The target is Gfa-like protein, from Gammaproteobacteria.

Target sequence: MPTTIKGRCLCGSVEFELEDRFENFYFCYCEQCRKVTGSSHASNAITDKHNLTWLKGDDLVVRFDHPEGSFSKVFCSRCGSGLPHESQNGTDLVVPVGSLDSAPSLSPTAQIFSAEKTKWFNEGISAPEYKGFKTIK

Starting nanobody, numbered straight along its chain: DVQLVESGGGVVQPGGSLRLSCVASGYTFSEHPMGWYRQAPGKEREKVAHINLAGKTFYADSAKGRFTISRDESKNTVYLQMNSLRPEDTAAYYCRAGGGGYFNDYWGQGTLVTVSS

Co-folded model of the target and the binder:
């Protein structure tokens, strides 16, 4: 039986859970994913649309559908954190893996739109690593 | 001009086996996750099997242990081996390429499987 994974937004006002039964896990480097995350890429795992239970704050969840494309974003209205969304074709649930409190068992299965990968991403992964600078308690 | 063509359906007795094939043309086969779905009369279409871009396979509970999805990149073909068939497996079976919000969805025309004595 699949393990239950919990997730939440940064501020804690929205909480959800799902079963750990993802079938795809992508790093997507497309421009839309970079703009929506403010990062080099999006890290999204894909499951079926029925694999989502809102535990708290679903009335705070806002959906944006790009008017000229098939791009969608769901987020907490209080803190802006990305949250799971049903794909526009209505069959899939797209889950920002960073919103999960524990890692899915599925490893990333592909890097997609890799031709749109920024130069600074490659430079960044070559930069020196530090264990930490700040303790958050 | 993307096309998916299923074949291999037919009438088979309970306990029998069938191998479905889905031949893809008009796109780069290896760049899409692939799946098999089925729809019995009066029922919603349901996922039966999926193979992701890393080659990992997934099955619906109803198919697990009896069905095997595989792909042959040299022939642009995805297969569904169906063993120990039951009357409840009777349906039209559809090949799907893509999906997940990141790929265009492509569907085949379907091939009919009937399991009856």
């Amino acid at each position: 039986m699949p393990t239950t994974i919990k997730g939440r937004c940064l501020c804690g006002s929205v909480e959800f859970e799902l079963e750990d039964r993802f079938e795809n896990f992508y790093f997507c480097y497309c421009e839309q994913c970079r703009k929506v995350t403010g990062s080099s890429h999006a890290s999204n795992a894909i499951t079926d649309k029925h694999n989502l239970t809102w535990l708290k704050g679903d009335d705070l969840v806002v959906r944006f559908d790009h008017p000229e494309g098939s791009f969608s974003k769901v987020f907490c209205s209080r803190c802006g954190s990305g949250l799971p969304h049903e794909s526009q074709n209505g069959t899939d649930l797209v889950v920002p893996v960073g919103s999960l409190d524990s890692a899915p068992s599925l490893s990333p299965t592909a890097q997609i739109f890799s031709a749109e990968k920024t130069k600074w991403f490659n430079e960044g992964i070559s930069a020196p690593e530090y264990k930490g600078f700040k303790t958050i308690k | 001009d993307v096309q998916l063509v299923e074949s291999g359906g037919g009438v088979v007795q309970p306990g029998g086996s069938l191998r479905l094939s889905c031949v893809a043309s008009g796109y780069t086969f290896s760049e899409h996750p692939m799946g098999w779905y089925r729809q019995a009369p009066g029922k919603e279409r349901e996922k039966v099997a999926h193979i992701n871009l890393a080659g990992k396979t997934f099955y619906a509970d109803s198919a697990k242990g009896r069905f095997t999805i595989s792909r042959d990149e040299s022939k642009n073909t995805v297969y569904l081996q169906m063993n120990s068939l039951r009357p409840e497996d009777t349906a039209a079976y559809y090949c799907r390429a893509g999906g997940g919000g990141y790929f265009n969805d492509y569907w085949g025309q379907g091939t009919l499987v009937t399991v009856s004595s």

Every structure and every binding outcome described here is computed; none has been measured.

The starting design is the first reference. In its CDR2, the binder's Ala54 packs against the target's Thr109. What happens to binding of the target when the nanobody carries p.Ala54Asn? Binding probably deteriorates, so the reference stays as it is. The model doesn't settle on a trustworthy pose for Asn54, so its new contacts can't be read. One likely reason is size: asparagine is bulkier than alanine and may crowd Thr109.

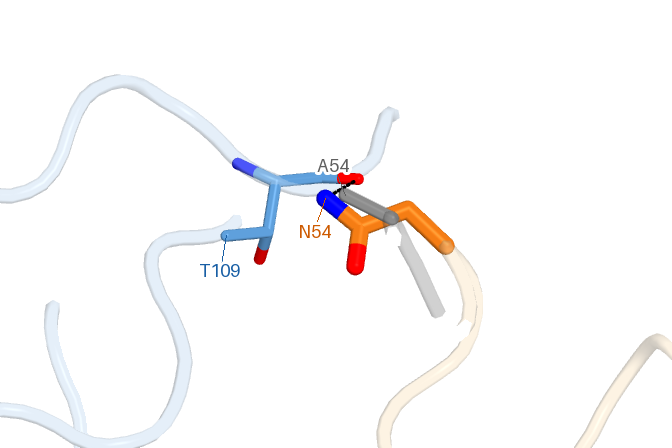
Close-up of p.Ala54Asn beside the target's Thr109, with the old side chain in gray, the new one in orange and the target in blue. Each close-up shows one of several predicted models, with close polar atoms joined by dashes; the text counts only contacts that most of the models share.

Two positions back in CDR2, the side chain of Asn52 hydrogen-bonds to the backbone of the target's Glu23 and packs on Thr109. How would you characterise the binding outcome of p.Asn52Lys? Badly impaired binding, by prediction, and the reference is kept. No reliable placement emerges for Lys52. Lysine is longer than asparagine and has no amide, so it probably can't replace the original contacts in the same space.

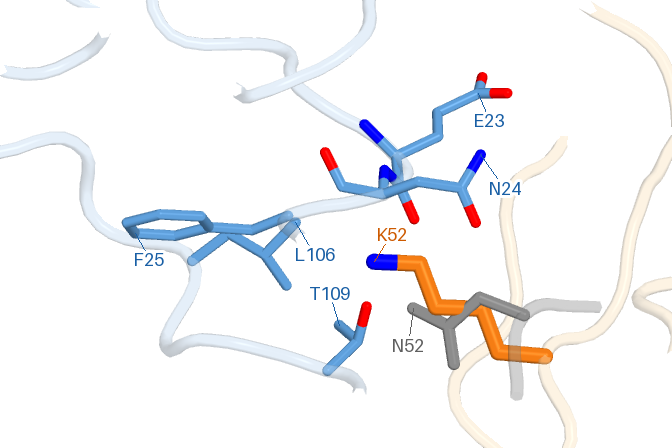
Close-up of p.Asn52Lys, laid onto the earlier design's pose, near the target's Glu23 and Thr109.

Now two edits in CDR3. Arg96 hydrogen-bonds to the target's Thr91 and forms a salt bridge with Asp92, while Asp105 hydrogen-bonds to Asn89. Pick the right word for the binding of the variant with p.Arg96Met and p.Asp105Arg: stronger or weaker? Much weaker, according to the prediction, so neither edit is carried forward. The new contacts are too uncertain to describe. Methionine has no charge to offer Asp92, which may be part of the problem, but the two edits can't be separated.

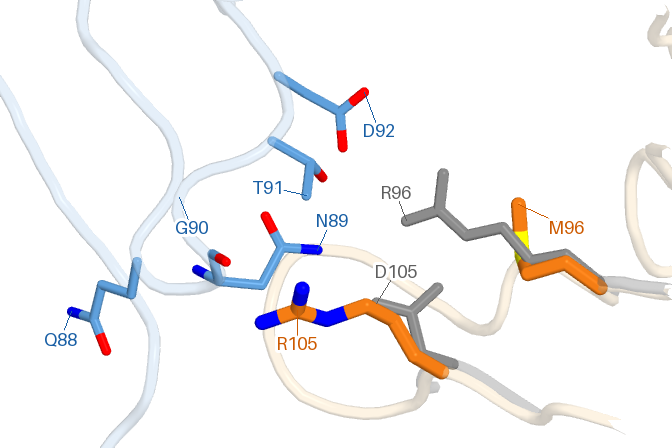
Close-up of p.Arg96Met and p.Asp105Arg, laid onto the earlier design's pose, near the target's Asn89, Thr91 and Asp92.

Back in CDR2, Phe58 packs against the target's Glu23. What does p.Phe58Glu do to binding? It probably deteriorates, and the reference is unchanged. The model gives no dependable view of Glu58. Still, the edit puts a negative charge where the neighbor is already negative, and repulsion between the two is a reasonable suspect.

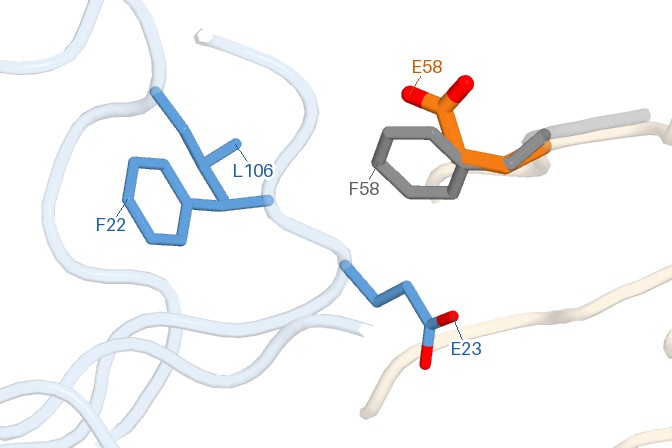
Close-up of p.Phe58Glu near the target's Glu23, with Phe22 and Leu106 also drawn.

The next variant returns to Ala54, with its contact to the target's Thr109, and adds an edit at Tyr102 in CDR3. That tyrosine packs on the target's Tyr26, Cys28, Cys33, Asn44, Ile46 and Ile112, and also hydrogen-bonds to Asn44. How does binding fare with p.Ala54Arg and p.Tyr102Phe together? It's impaired, the prediction says, and the reference holds. The pose is again too unsure to show what replaces the old contacts. Phenylalanine lacks tyrosine's hydroxyl and arginine is far larger than alanine, so either edit could be to blame.

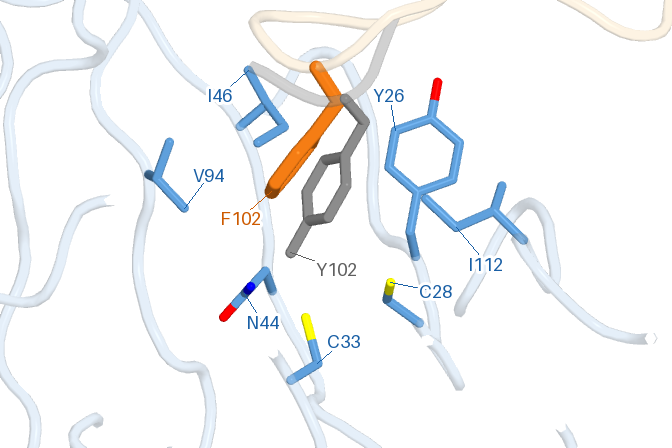
Close-up of p.Tyr102Phe among the target's Tyr26, Cys28, Asn44 and Ile112.

Another pair sits in CDR2. Lys56 comes only loosely near the target's Leu106, and Phe58 packs on Glu23. With p.Lys56Gln and p.Phe58Leu, is binding stronger or weaker? Stronger, by prediction, and this variant becomes the reference. Leu58 packs on both Arg21 and Glu23, while Gln56 sits loosely near Leu106 and Thr109. Elsewhere, Leu53 loses its packing on Ala110, and Arg96 now packs on Thr91 instead of hydrogen-bonding to it. Leucine may simply fit better beside Arg21 and Glu23, though the pair doesn't show which edit helps.

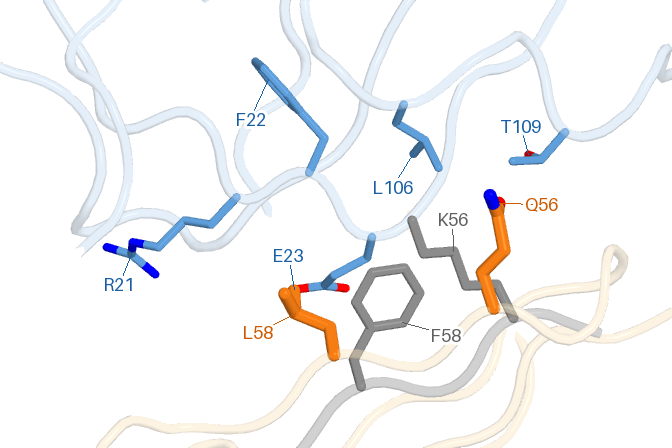
Close-up of p.Lys56Gln and p.Phe58Leu near the target's Arg21, Glu23, Leu106 and Thr109.

In CDR1, Pro33 only grazes the target's Asn24 and Tyr26. What happens to binding with p.Pro33Phe? It probably deteriorates sharply, so proline stays in the reference. Phe33 can't be placed with any confidence. Its ring is larger than proline's, and crowding is the simplest guess.

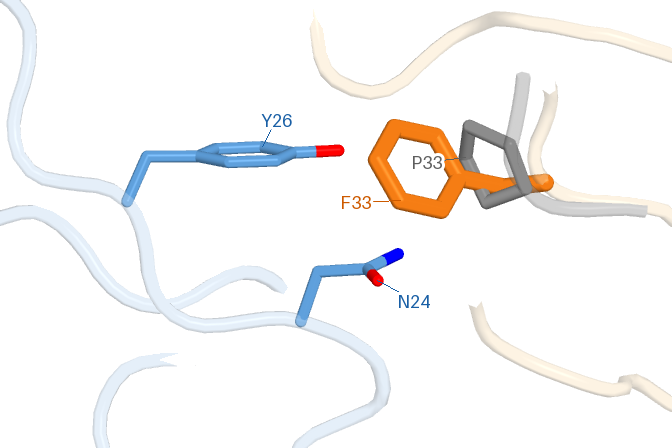
Close-up of p.Pro33Phe near the target's Asn24 and Tyr26.

Asn52 still hydrogen-bonds to the backbone of the target's Glu23 and packs on Thr109, while Asp105 now makes only slight contact with Asn89. What is the binding outcome of p.Asn52Gln plus p.Asp105Leu? Severely impaired binding, as modelled, with no change to the reference. Neither new side chain gets a believable position. Glutamine keeps the amide but is longer, and leucine gives up the polar group near Asn89. Both are plausible causes, and nothing here separates them.

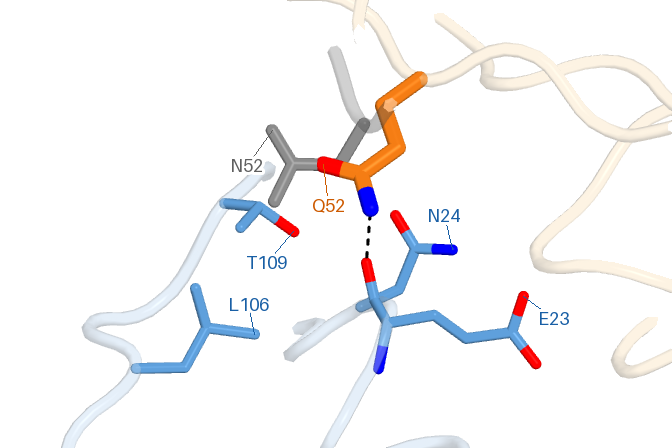
Close-up of p.Asn52Gln near the target's Glu23, Asn24 and Thr109.

His50 in CDR2 packs on the target's Glu23 and hydrogen-bonds to Asn24, and Phe103 in CDR3 packs on Tyr26. Would you call the variant with p.His50Gln and p.Phe103Trp a stronger or a weaker binder? Far weaker, on the model's estimate, and the reference survives. The new contacts remain unresolved. Glutamine lacks histidine's ring and tryptophan is bulkier than phenylalanine, so the damage could come from either side.

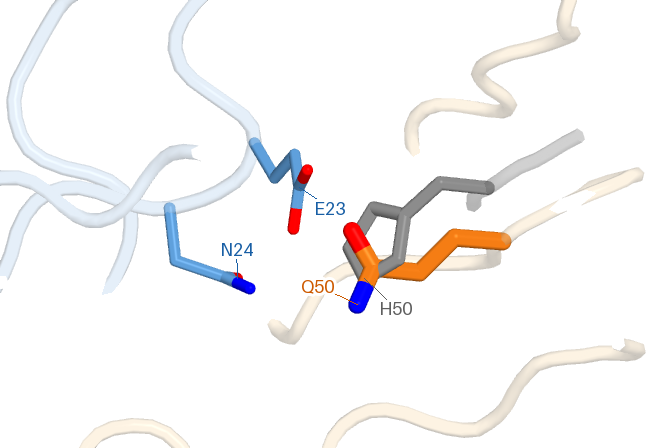
Close-up of p.His50Gln near the target's Glu23 and Asn24.

Gly99, in CDR3, has only light contact with the target's Asn89 and Asp92. What happens to binding with p.Gly99Tyr? It probably improves by a large margin, and Tyr99 joins the reference. The new residue packs on Tyr26 and Ile112, and its backbone hydrogen-bonds to Tyr26. The loop changes around it: the backbone bond to Asp92 passes from Gly100 to Gly101, and Tyr102 gives up Tyr26 for Ser70. Asn52 also loses its packing on Thr109. The gain likely comes from an aromatic side chain covering surface that glycine can't.

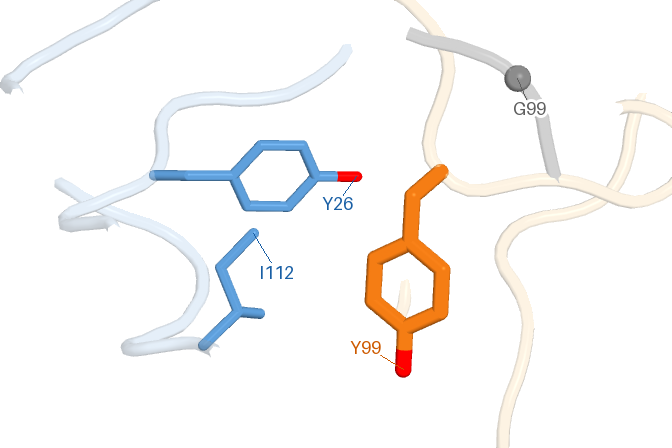
Close-up of p.Gly99Tyr near the target's Tyr26 and Ile112, with the old binder laid onto the new pose.

In this reference, His32 in CDR1 has no steady contact with the target, while Phe103 packs on Ile112 and Phe113. How does binding turn out with p.His32Tyr and p.Phe103Gly? Improved, the prediction says, and both edits are carried forward. Neither Tyr32 nor Gly103 holds a steady contact of its own. Tyr102, however, leaves Ser70, packs on Tyr26 and Cys28, and hydrogen-bonds to Asn44, while Arg96 stops packing on Thr91. Removing a bulky neighbor may free Tyr102 to settle there, but the share owed to each edit is unknown.

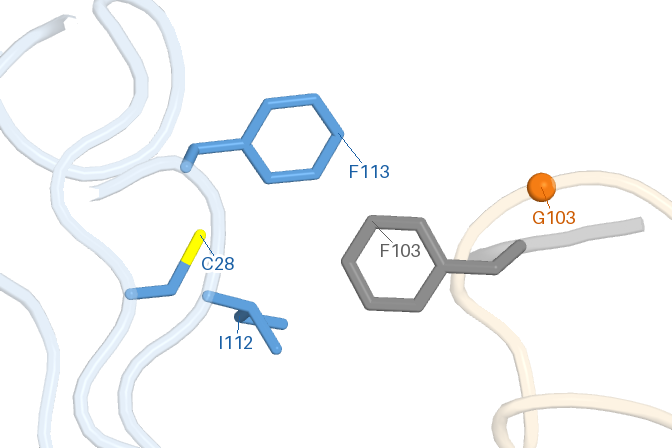
Close-up of p.Phe103Gly near the target's Cys28, Ile112 and Phe113.

Ala54 now barely meets the target's Thr109, whereas Tyr99 packs on Tyr26 and Ile112 and makes its backbone hydrogen bond to Tyr26. With p.Ala54Ser and p.Tyr99Arg, is binding stronger or weaker? Much weaker, by prediction, so both edits are dropped. Arg99 keeps the backbone bond but loses the packing, Ser54 has no steady contact, and Leu58 gains packing on Phe22. Losing the aromatic ring is the likelier cause, though the edits were made together.

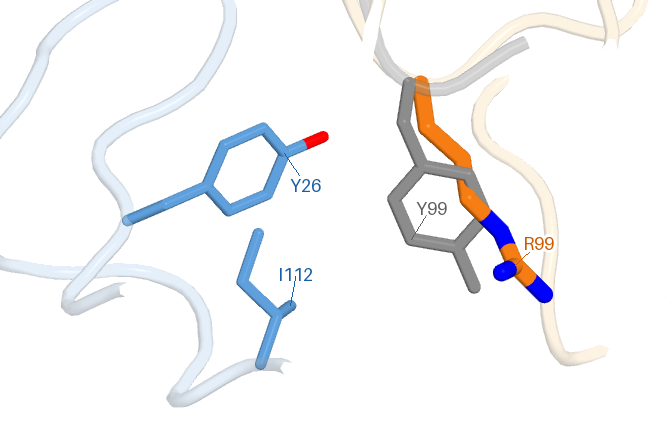
Close-up of p.Tyr99Arg near the target's Tyr26 and Ile112.

Tyr99 changes again, this time alongside Gly101, which lightly touches the target's Ser87, Asn89 and Asp92. What do p.Tyr99His and p.Gly101Glu do to binding? It probably deteriorates severely, and the reference stands. Yet the new contacts look generous. His99 hydrogen-bonds to Asn24 and Tyr26 and packs on Tyr26 and Ile46. Glu101 hydrogen-bonds to His85 and to the backbone of Ser72, and packs on His85 and Val94. Gly100 adds a backbone bond to Ser70, and Asp105 no longer crowds the like-charged Asp92. These contacts don't explain the predicted loss.

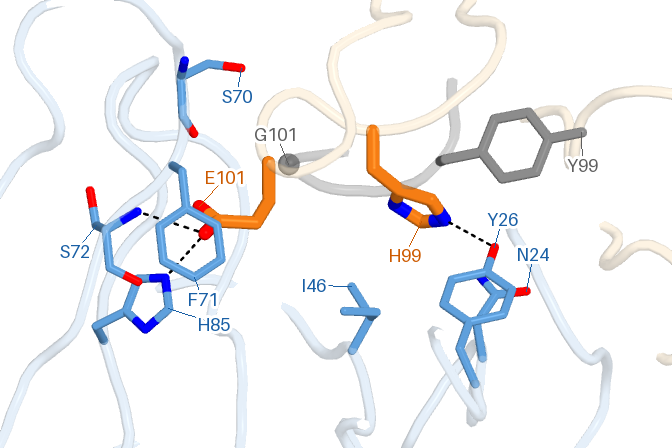
Close-up of p.Tyr99His and p.Gly101Glu near the target's Asn24, Tyr26, Ile46, Ser72 and His85.

Gly55 in CDR2 makes no steady contact with the target. How would you characterise the outcome of p.Gly55Asp? Essentially unchanged binding, as predicted, and the reference keeps glycine. Asp55 makes no steady contact either, which probably explains why so little changes.

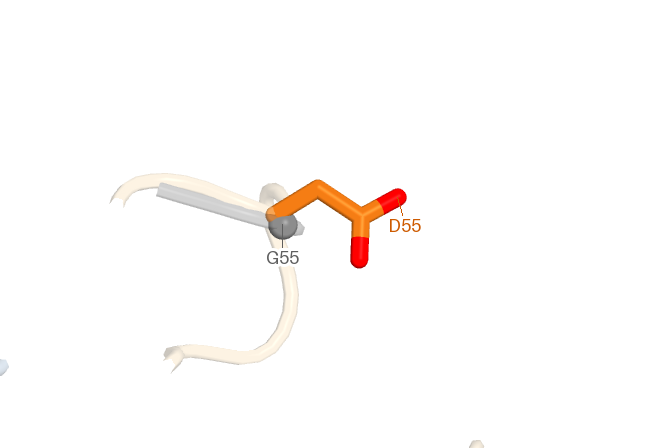
Close-up of p.Gly55Asp, where no target residue is close enough to be drawn.

Pro33 now packs on the target's Asn24. Stronger or weaker binding for p.Pro33Gln? Much weaker, in the model's view, so proline remains. Gln33 gains hydrogen bonds to Asn24 and Tyr26, but Tyr99 loses its packing on Tyr26 and Ile112. That lost aromatic packing probably costs more than the new polar contacts return.

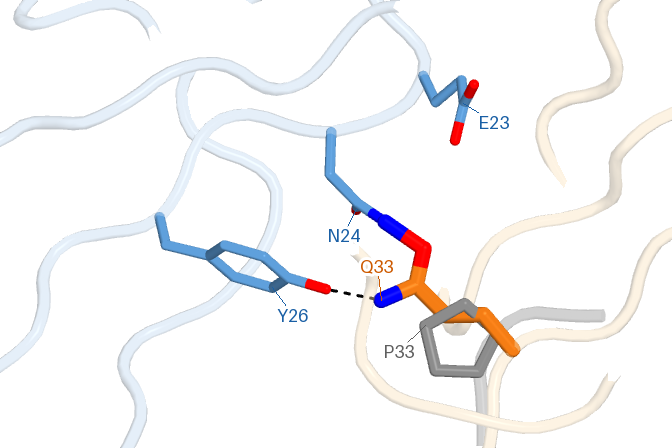
Close-up of p.Pro33Gln near the target's Glu23, Asn24 and Tyr26.

The best design overall is therefore the reference carrying p.His32Tyr, p.Lys56Gln, p.Phe58Leu, p.Gly99Tyr and p.Phe103Gly. Its binding is predicted to be far better than the starting design's.

Final nanobody: DVQLVESGGGVVQPGGSLRLSCVASGYTFSEYPMGWYRQAPGKEREKVAHINLAGQTLYADSAKGRFTISRDESKNTVYLQMNSLRPEDTAAYYCRAGYGGYGNDYWGQGTLVTVSS

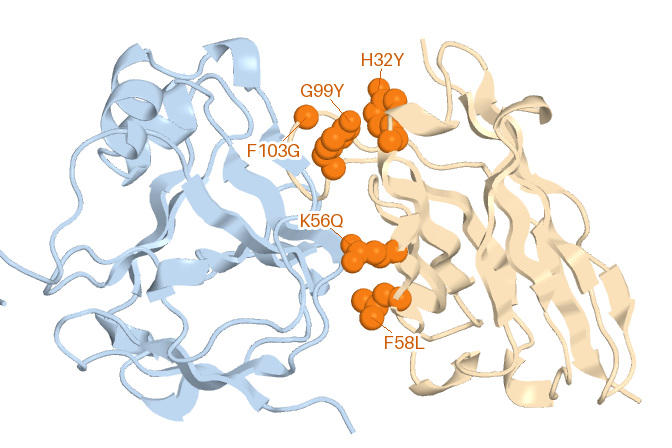
The whole final complex, with the target in pale blue, the binder in pale orange and the side chains that differ from the start as orange spheres.

What does this target want from a binder? The predictions favor an aromatic center in CDR3. Tyr99 covers the target's Tyr26 and Ile112, and both replacements tried there fare far worse, though each came with a second edit. Tyr102 adds packing on Tyr26, Cys28 and Ile112 and a hydrogen bond to Asn44. A small residue at 103 appears compatible with that arrangement.

Around the center, the predictions favor polar and charged partners. Asn52 reaches the backbone of Glu23, and lysine alone is enough to spoil it. Lys47 pairs with Glu23 and Arg96 with Asp92, while His50 packs on Glu23. Asp105 hydrogen-bonds to Asn89 despite sitting near the like-charged Asp92, and both variants that replace it do badly, always with a partner edit.

At the edges, fit seems to matter most. Leucine looks suitable at 58, proline at 33 and a small side chain at 54. The things to avoid are an acid at 58 facing Glu23, phenylalanine or glutamine at 33, and asparagine at 54. It's also unwise to judge a variant by its new contacts alone: glutamine at 33 gains hydrogen bonds and is still predicted to bind much less well.